Q: The target is bacterial phosphinothricin acetyltransferase.

Target sequence: MLVRTISDEDVNSITEIYNYYISETLATFETEIIIPNDMSERISKVKSNNLPWIVAEDDFGHVIGYAYATKWRERFAYRFSVEITVYLSATSTNKGAGTSLYKALFAELKLRNMHSVIGGITLPNAASVALHEKFGMVKVAHFKEVGFKNNQWLDVGYWQGAIPH

Starting nanobody: EVQLVESGGGLVQAGGFLRLSCELRGSTFDNQTFAWFRQAPGKEREFVAGMSDTTEYAEFVKGRFTISRDNAKSTVYLQMSSLKPEDTAIYFCARRQVVRDGVLYRAEWYWGRGTQVTVSS

In silico complex, binder last:
């Protein structure tokens, strides 16, 4: 397993990973699948904000997961705060891809002088909670029934940590 | 200079077999990741088989193709059997290139020139 910078060739694979979560899970509140051009625009926005988008690949260059950061909020005072996101291929058997992606993501954010890191998690999701807490993040908010997908109300929790300096 | 030199392509009847060879020149062969890709007319290049510490095969070739290596000859092979007309393509040997880029890596395929395989019905 290799963790590397995103390239243009990854867009189709990343779109396939994300569309699985749209159609088969509650992990994202999007309800309609997207096309690769939509994903490419999202990647370009992250890059234009000088924020990282990284991928994990198997030995043969197949993308098995990705992670990225976005601005927490648009107002200038938030410029050192980011939201982080990770998705893993549903067909992957590589354990530890989430840990490897977040380890690299935190290192990239440190290089960019980021301070606060926030992760939103649709609950319940024990695996995602464990991953975020492994990186020293703590739960700071719980929003009850703020999402509605697949005919059910869904809670969102927020975890927060800091980039060590 | 690093080179990947493919050979062994040609014209074969459906149901036949071919063995493709790929010699790595000008670089260390051991502990490298190699793959075979193919590109049919009007289609994008697609993964066929790969070899590292493990092997992987595309679903459309499962059970028909075998990837192997000979470290003494710095050569990767693709043994192709039960060939079908839809296997007609240019077959490319590739090596995974990994370069440090700060705390991350950049990775891409280093491509050979390709060898033509044509399967007649």
């Amino acid at each position: 397993m290799l963790v590397r910078t995103i390239s243009d060739e990854d867009v189709n694979s990343i779109t396939e990973i994300y569309n699985y979560y749209i159609s088969e899970t509650l992990a994202t509140f999007e309800t309609e699948i997207i096309i690769p051009n939509d994903m490419s625009e999202r990647i370009s926005k992250v890059k234009s904000n000088n924020l990282p988008w990284i991928v994990a690949e198997d030995d043969f260059g197949h993308v098995i997961g990705y992670a990225y950061a976005t601005k927490w909020r648009e107002r200038f005072a938030y410029r050192f705060s980011v939201e982080i996101t990770v998705y893993l291929s549903a067909t992957s058997t590589n354990k530890g891809a989430g840990t490897s992606l977040y380890k690299a993501l935190f290192a990239e954010l440190k290089l960019r002088n980021m301070h606060s890191v926030i992760g939103g998690i649709t609950l319940p999701n024990a695996a995602s909670v464990a991953l975020h807490e492994k990186f020293g993040m703590v739960k700071v908010a719980h929003f009850k029934e703020v999402g509605f997908k697949n005919n059910q109300w869904l809670d969102v929790g927020y975890w927060q940590g800091a980039i060590p300096h | 200079e690093v080179q990947l030199v493919e050979s062994g392509g040609g014209l074969v009847q459906a149901g036949g077999f071919l063995r493709l060879s790929c010699e790595l020149r000008g670089s260390t062969f051991d502990n490298q990741t190699f793959a075979w890709f193919r590109q049919a007319p009007g289609k994008e290049r697609e993964f066929v088989a790969g070899m590292s510490d493990t092997t992987e095969y595309a679903e459309f070739v499962k059970g028909r193709f075998t990837i192997s290596r000979d470290n003494a000859k710095s050569t990767v092979y693709l043994q192709m059997s039960s060939l079908k007309p839809e296997d007609t393509a240019i077959y490319f040997c590739a090596r995974r290139q990994v370069v440090r880029d700060g705390v991350l890596y950049r990775a891409e395929w280093y491509w050979g020139r390709g060898t033509q395989v044509t399967v007649s019905s």

A: Every structure and outcome discussed here is computed rather than measured.

Q: Numbering each chain sequentially, what comes of changing the nanobody's glutamate 56 to tyrosine and arginine 96 to lysine?

A: Glu56, in CDR2, touches target Phe60 and His62 near Asp58, while Arg96, in CDR3, forms a salt bridge with target Glu57. The variant ranks far worse. No reliable binding pose emerges, so neither mutation can be singled out.

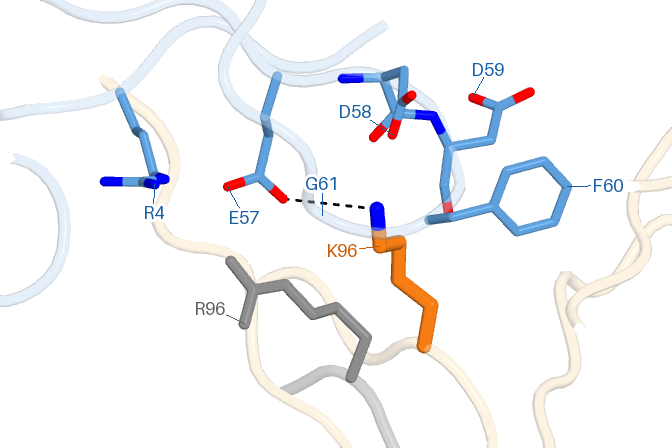
Arginine 96 to lysine near target Arg4 and Glu57, with the old side chain gray, the new one orange and target residues blue. Only one of the repeated predictions is pictured each time, with dashes for its possible hydrogen bonds; the text goes by what most predictions agree on, which may be fewer bonds.

Q: What about glutamate 56 to lysine with valine 103 to threonine?

A: Glu56 faces the like charge of target Asp58, and Val103, in CDR3, rests against the target's helical Ala107, Glu108 and Leu111. Predicted binding is stronger, making this the reference for subsequent mutations. Lys56 forms a salt bridge with Asp58 and retains target Phe60 and His62, while Thr103 hydrogen-bonds to target Glu108. Turning repulsion into attraction plausibly helps, though either mutation could contribute.

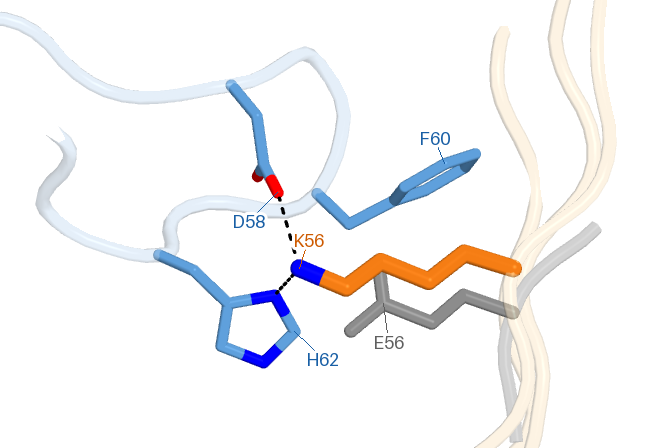
Glutamate 56 to lysine beside target Asp58, Phe60 and His62.

Q: And serine 52 to isoleucine plus threonine 54 to phenylalanine, in CDR2?

A: Ser52 hydrogen-bonds to target Asp59 and lies against Phe60, which Thr54 only grazes. The pair is computed to be very unfavorable. Its placement is uncertain, but losing the serine hydroxyl or crowding this target loop could be responsible.

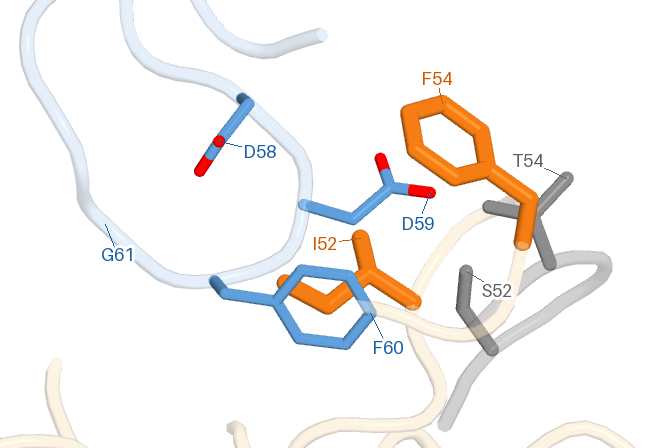
Serine 52 to isoleucine and threonine 54 to phenylalanine, overlaid on the earlier pose near target Asp59 and Phe60.

Q: How do alanine 107 to glycine and glutamate 108 to serine fare in CDR3?

A: The binder's Ala107 brushes target Leu2 and Glu57, and its Glu108 has no lasting contact. This variant ranks better and becomes the reference. Neither position gains a partner, although binder Val98 regains a contact with target Leu2. Added flexibility or less negative charge near an acidic surface might explain it.

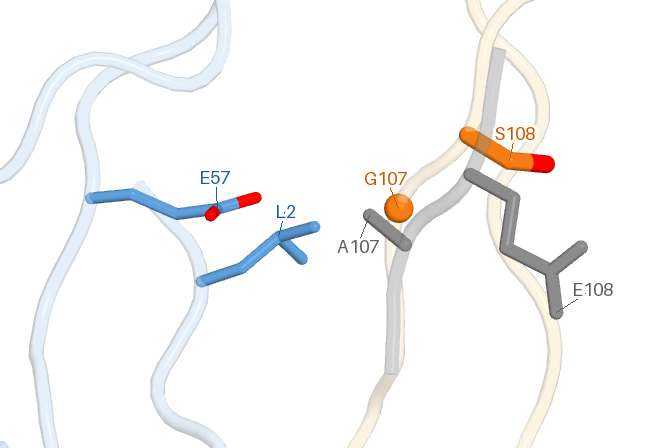
Alanine 107 to glycine and glutamate 108 to serine, with target Leu2 and Glu57.

Q: What of glycine 50 to proline and threonine 103 to serine?

A: Gly50, in CDR2, skims target Phe60, while Thr103 meets target Glu108 and Leu111. Predicted binding is far weaker, with no dependable pose. Proline may distort the backbone, and serine lacks a methyl group that may support helix packing.

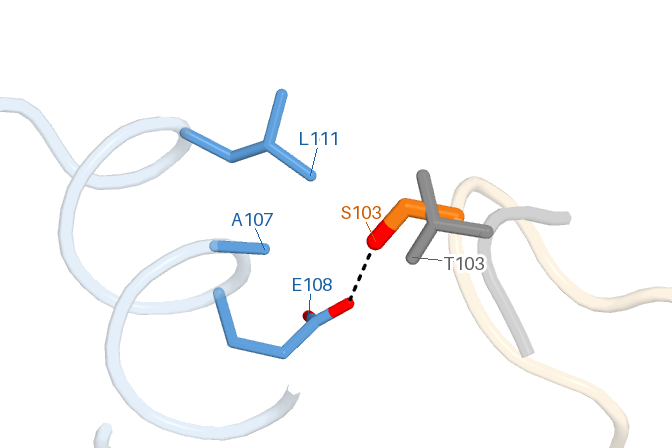
Threonine 103 to serine beside target Ala107, Glu108 and Leu111.

Q: Valine 98 to alanine with leucine 104 to valine?

A: In CDR3, Val98 contacts target Leu2, and Leu104 contacts target Arg4 and Thr5. These mutations are expected to hurt greatly. The new contacts are unresolved, but shorter side chains may fall short of the target strand.

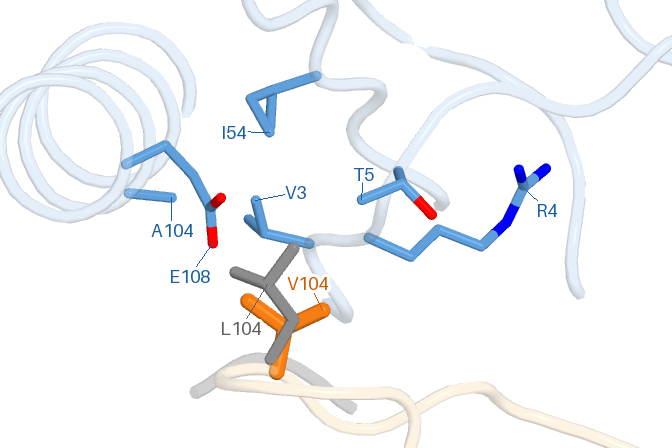
Leucine 104 to valine near target Arg4, Thr5 and Ile54.

Q: What happens with aspartate 101 to leucine and tyrosine 105 to glutamine?

A: Both lie in CDR3. Asp101 has no consistent partner, while Tyr105 touches target Leu2 and pairs backbone to backbone with Val3. The change is computed to be favorable, giving a new reference. Gln105 keeps those contacts and adds a side-chain hydrogen bond to Val3's backbone, while binder Thr103 and Leu104 pick up target Ala107 and Ile54, respectively. Glutamine's amide may secure the strand pairing. Leu101 stays unengaged, though removing a negative charge could also matter.

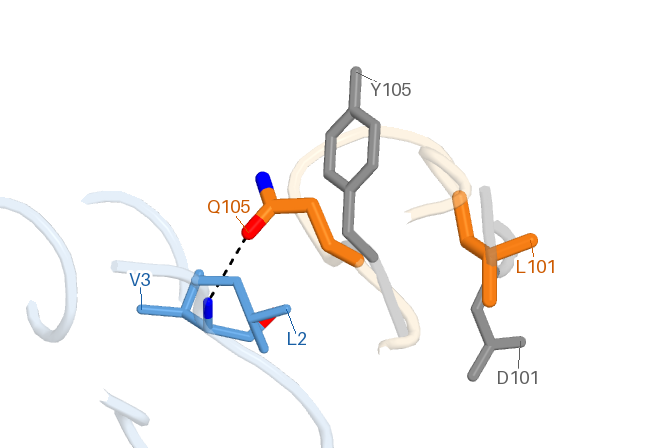
Tyrosine 105 to glutamine and aspartate 101 to leucine, with target Leu2 and Val3.

Q: And threonine 33 to lysine with serine 52 to asparagine?

A: Thr33, in CDR1, and Ser52 both sit against target Asp59 and Phe60. The variant ranks far below the reference. Asn52 preserves serine's contacts, while Lys33 gains a salt bridge to Asp59 but leaves Phe60. Packing around that ring may be worth more than an added charge pair.

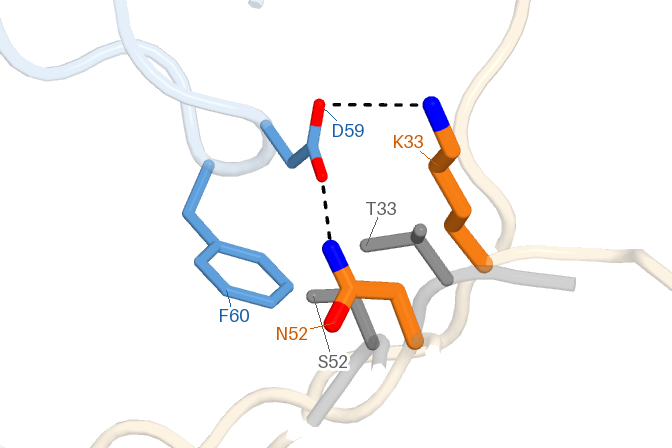
Serine 52 to asparagine and threonine 33 to lysine beside target Asp59 and Phe60.

Q: How about methionine 51 to threonine and leucine 104 to tyrosine?

A: Met51, in CDR2, hardly reaches target Phe60, and Leu104 now nestles against target Val3, Arg4 and Ile54. Predicted binding is weaker. Thr51 remains peripheral. Tyr104 hydrogen-bonds to target Glu108, but Gln105 loses its side-chain bond and Thr103 leaves target Ala107. The larger ring may displace its neighbors.

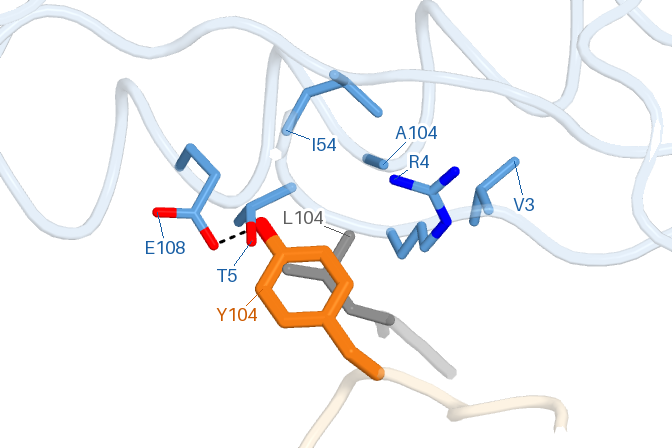
Leucine 104 to tyrosine among target Arg4, Thr5, Ile54 and Glu108.

Q: Lysine 56 to leucine together with valine 98 to isoleucine?

A: Lys56 bonds with target Asp58 and His62, and Val98 touches target Leu2. This pair ranks worse. Leu56 retains only target Phe60, and Ile98 makes no stable contact. Both the lost polar bonds and the lost packing probably count.

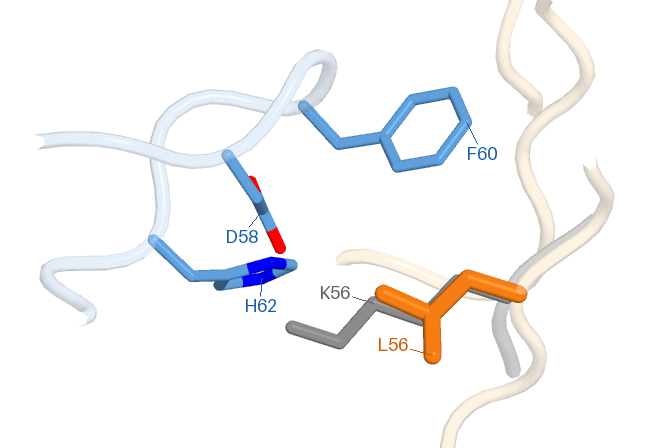
Lysine 56 to leucine near target Asp58, Phe60 and His62.

Q: What about lysine 56 to phenylalanine and leucine 104 to glutamine?

A: Lys56 pairs with target Asp58, while Leu104 covers target Val3, Arg4 and Ile54. Binding is predicted to be much weaker. Phe56 lies against target Phe60 and His62 without polar bonds, Gln104 merely grazes target Thr5, and Gln105's backbone pairing disappears. Both binder loops appear to loosen their hold.

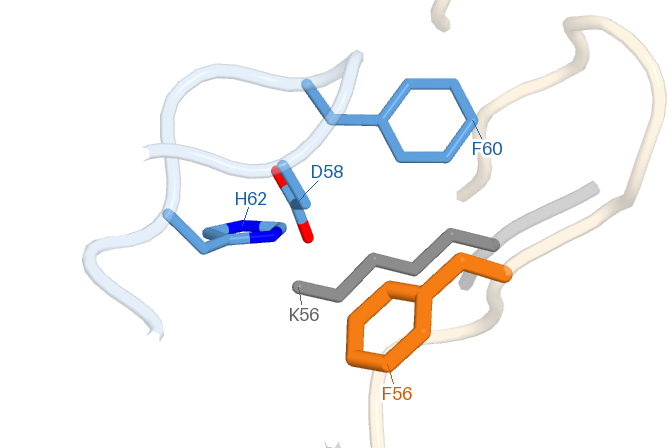
Lysine 56 to phenylalanine beside target Asp58, Phe60 and His62.

Q: And lysine 56 to leucine with arginine 96 to histidine?

A: The old residues form salt bridges with target Asp58 and Glu57, respectively. Replacing them is expected to hurt badly. No convincing complex is predicted, perhaps because the acidic patch loses its positive partners.

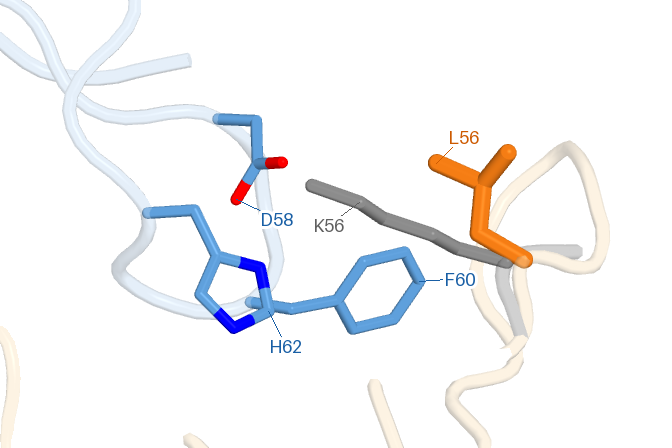
Lysine 56 to leucine, overlaid on the earlier pose with target Asp58, Phe60 and His62.

Q: Arginine 96 to phenylalanine and leucine 104 to threonine?

A: Arg96 engages target Glu57, and Leu104 lies on the target's strands. The variant ranks far worse and cannot be placed reliably. Phenylalanine supplies no charge and threonine offers less nonpolar surface, so either could be the cause.

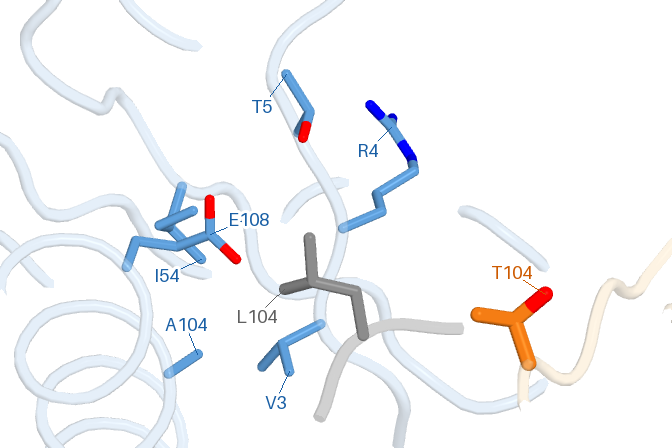
Leucine 104 to threonine, overlaid on the earlier pose near target Val3, Arg4 and Ile54.

Q: How do phenylalanine 34 to leucine and glycine 107 to phenylalanine compare with the reference?

A: Phe34, in CDR1, lightly contacts target Phe60, as Gly107 does target Leu2. The result is computed to be strongly unfavorable. Leu34 stays marginal. Phe107 reaches target Leu2, Glu57 and Gly61, but binder Val98, Leu104 and Gln105 all lose contacts along the target strand. The ring may wedge CDR3 away, though Leu34 could also disturb the nanobody's core.

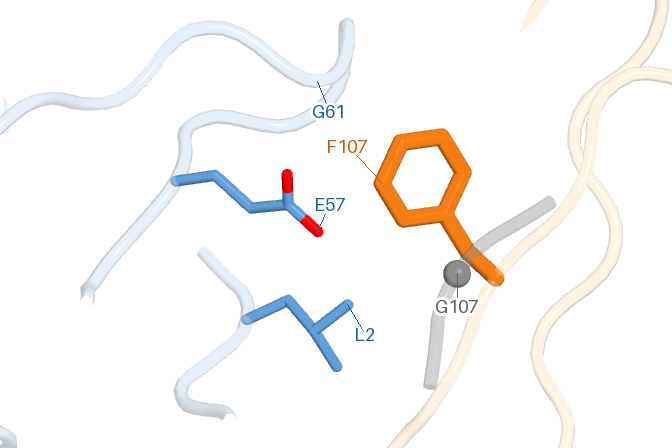
Glycine 107 to phenylalanine with target Leu2, Glu57 and Gly61.

Q: What of aspartate 53 to leucine and leucine 104 to methionine?

A: Asp53, in CDR2, has no regular partner, whereas Leu104 meets target Val3, Arg4 and Ile54. Predicted binding is far weaker. Without a trustworthy pose, contacts cannot explain why.

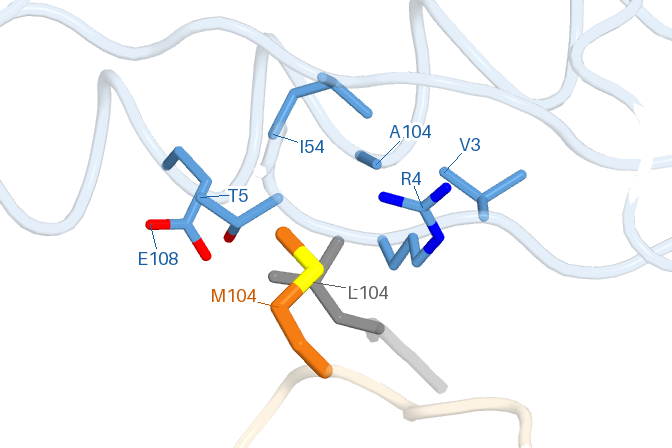
Leucine 104 to methionine near target Val3, Arg4 and Ile54.

Q: Serine 52 to tryptophan with tryptophan 109 to methionine?

A: Ser52 and CDR3's Trp109 both press against target Phe60. This variant ranks much worse, and its binding arrangement is unclear. Tryptophan may be too large for position 52, while methionine removes an aromatic partner for Phe60.

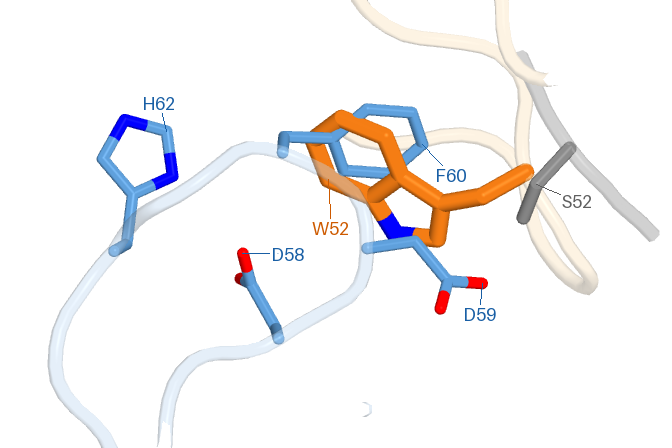
Serine 52 to tryptophan, overlaid on the earlier pose beside target Asp59, Phe60 and His62.

Q: And serine 52 to arginine with leucine 104 to tyrosine?

A: Ser52 contacts target Asp59 and Phe60, and Leu104 sits on the target's strands. The pair is expected to hurt severely. Arg52 makes a salt bridge with Asp59 but gives up Phe60, Tyr104 has no persistent contact, and Gln105 loses its bonds to target Val3. The added bulk may shift the whole nanobody.

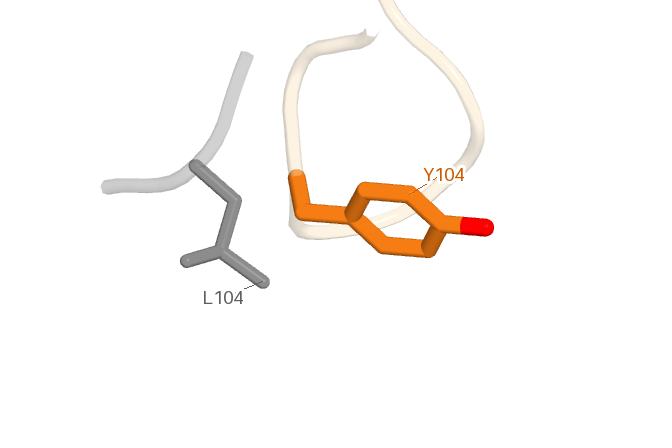
Leucine 104 to tyrosine, with the old binder laid onto the new pose.

Q: Which design ranks best overall?

A: The reference carrying Lys56, Leu101, Thr103, Gln105, Gly107 and Ser108. It ranks far better than the start, and its interface is confidently predicted.

Final sequence: EVQLVESGGGLVQAGGFLRLSCELRGSTFDNQTFAWFRQAPGKEREFVAGMSDTTKYAEFVKGRFTISRDNAKSTVYLQMSSLKPEDTAIYFCARRQVVRLGTLQRGSWYWGRGTQVTVSS

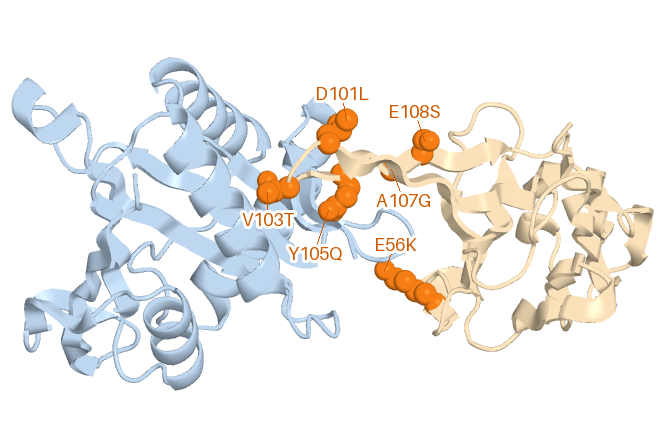
The final complex, with the target pale blue, the binder pale orange and side chains that differ from the start as orange spheres.

Q: What does this target want from a binder?

A: The predictions favor positive charge facing the acidic patch, with Lys56 at target Asp58 and Arg96 at target Glu57. They favor surrounding target Phe60 with small Thr33 and Ser52 and the aromatic rings of framework Phe47 and CDR3's Trp109. Along the target's strands, they prefer aliphatic Val98 and Leu104, with Gln105 hydrogen-bonding to target Val3, while compact Thr103 meets the helix.

They disfavor bulk at binder positions 52 and 107, removing the charge at 56 or 96, and replacing Leu104, even when a new contact appears. Since the mutations come in pairs, each single-position preference remains an inference.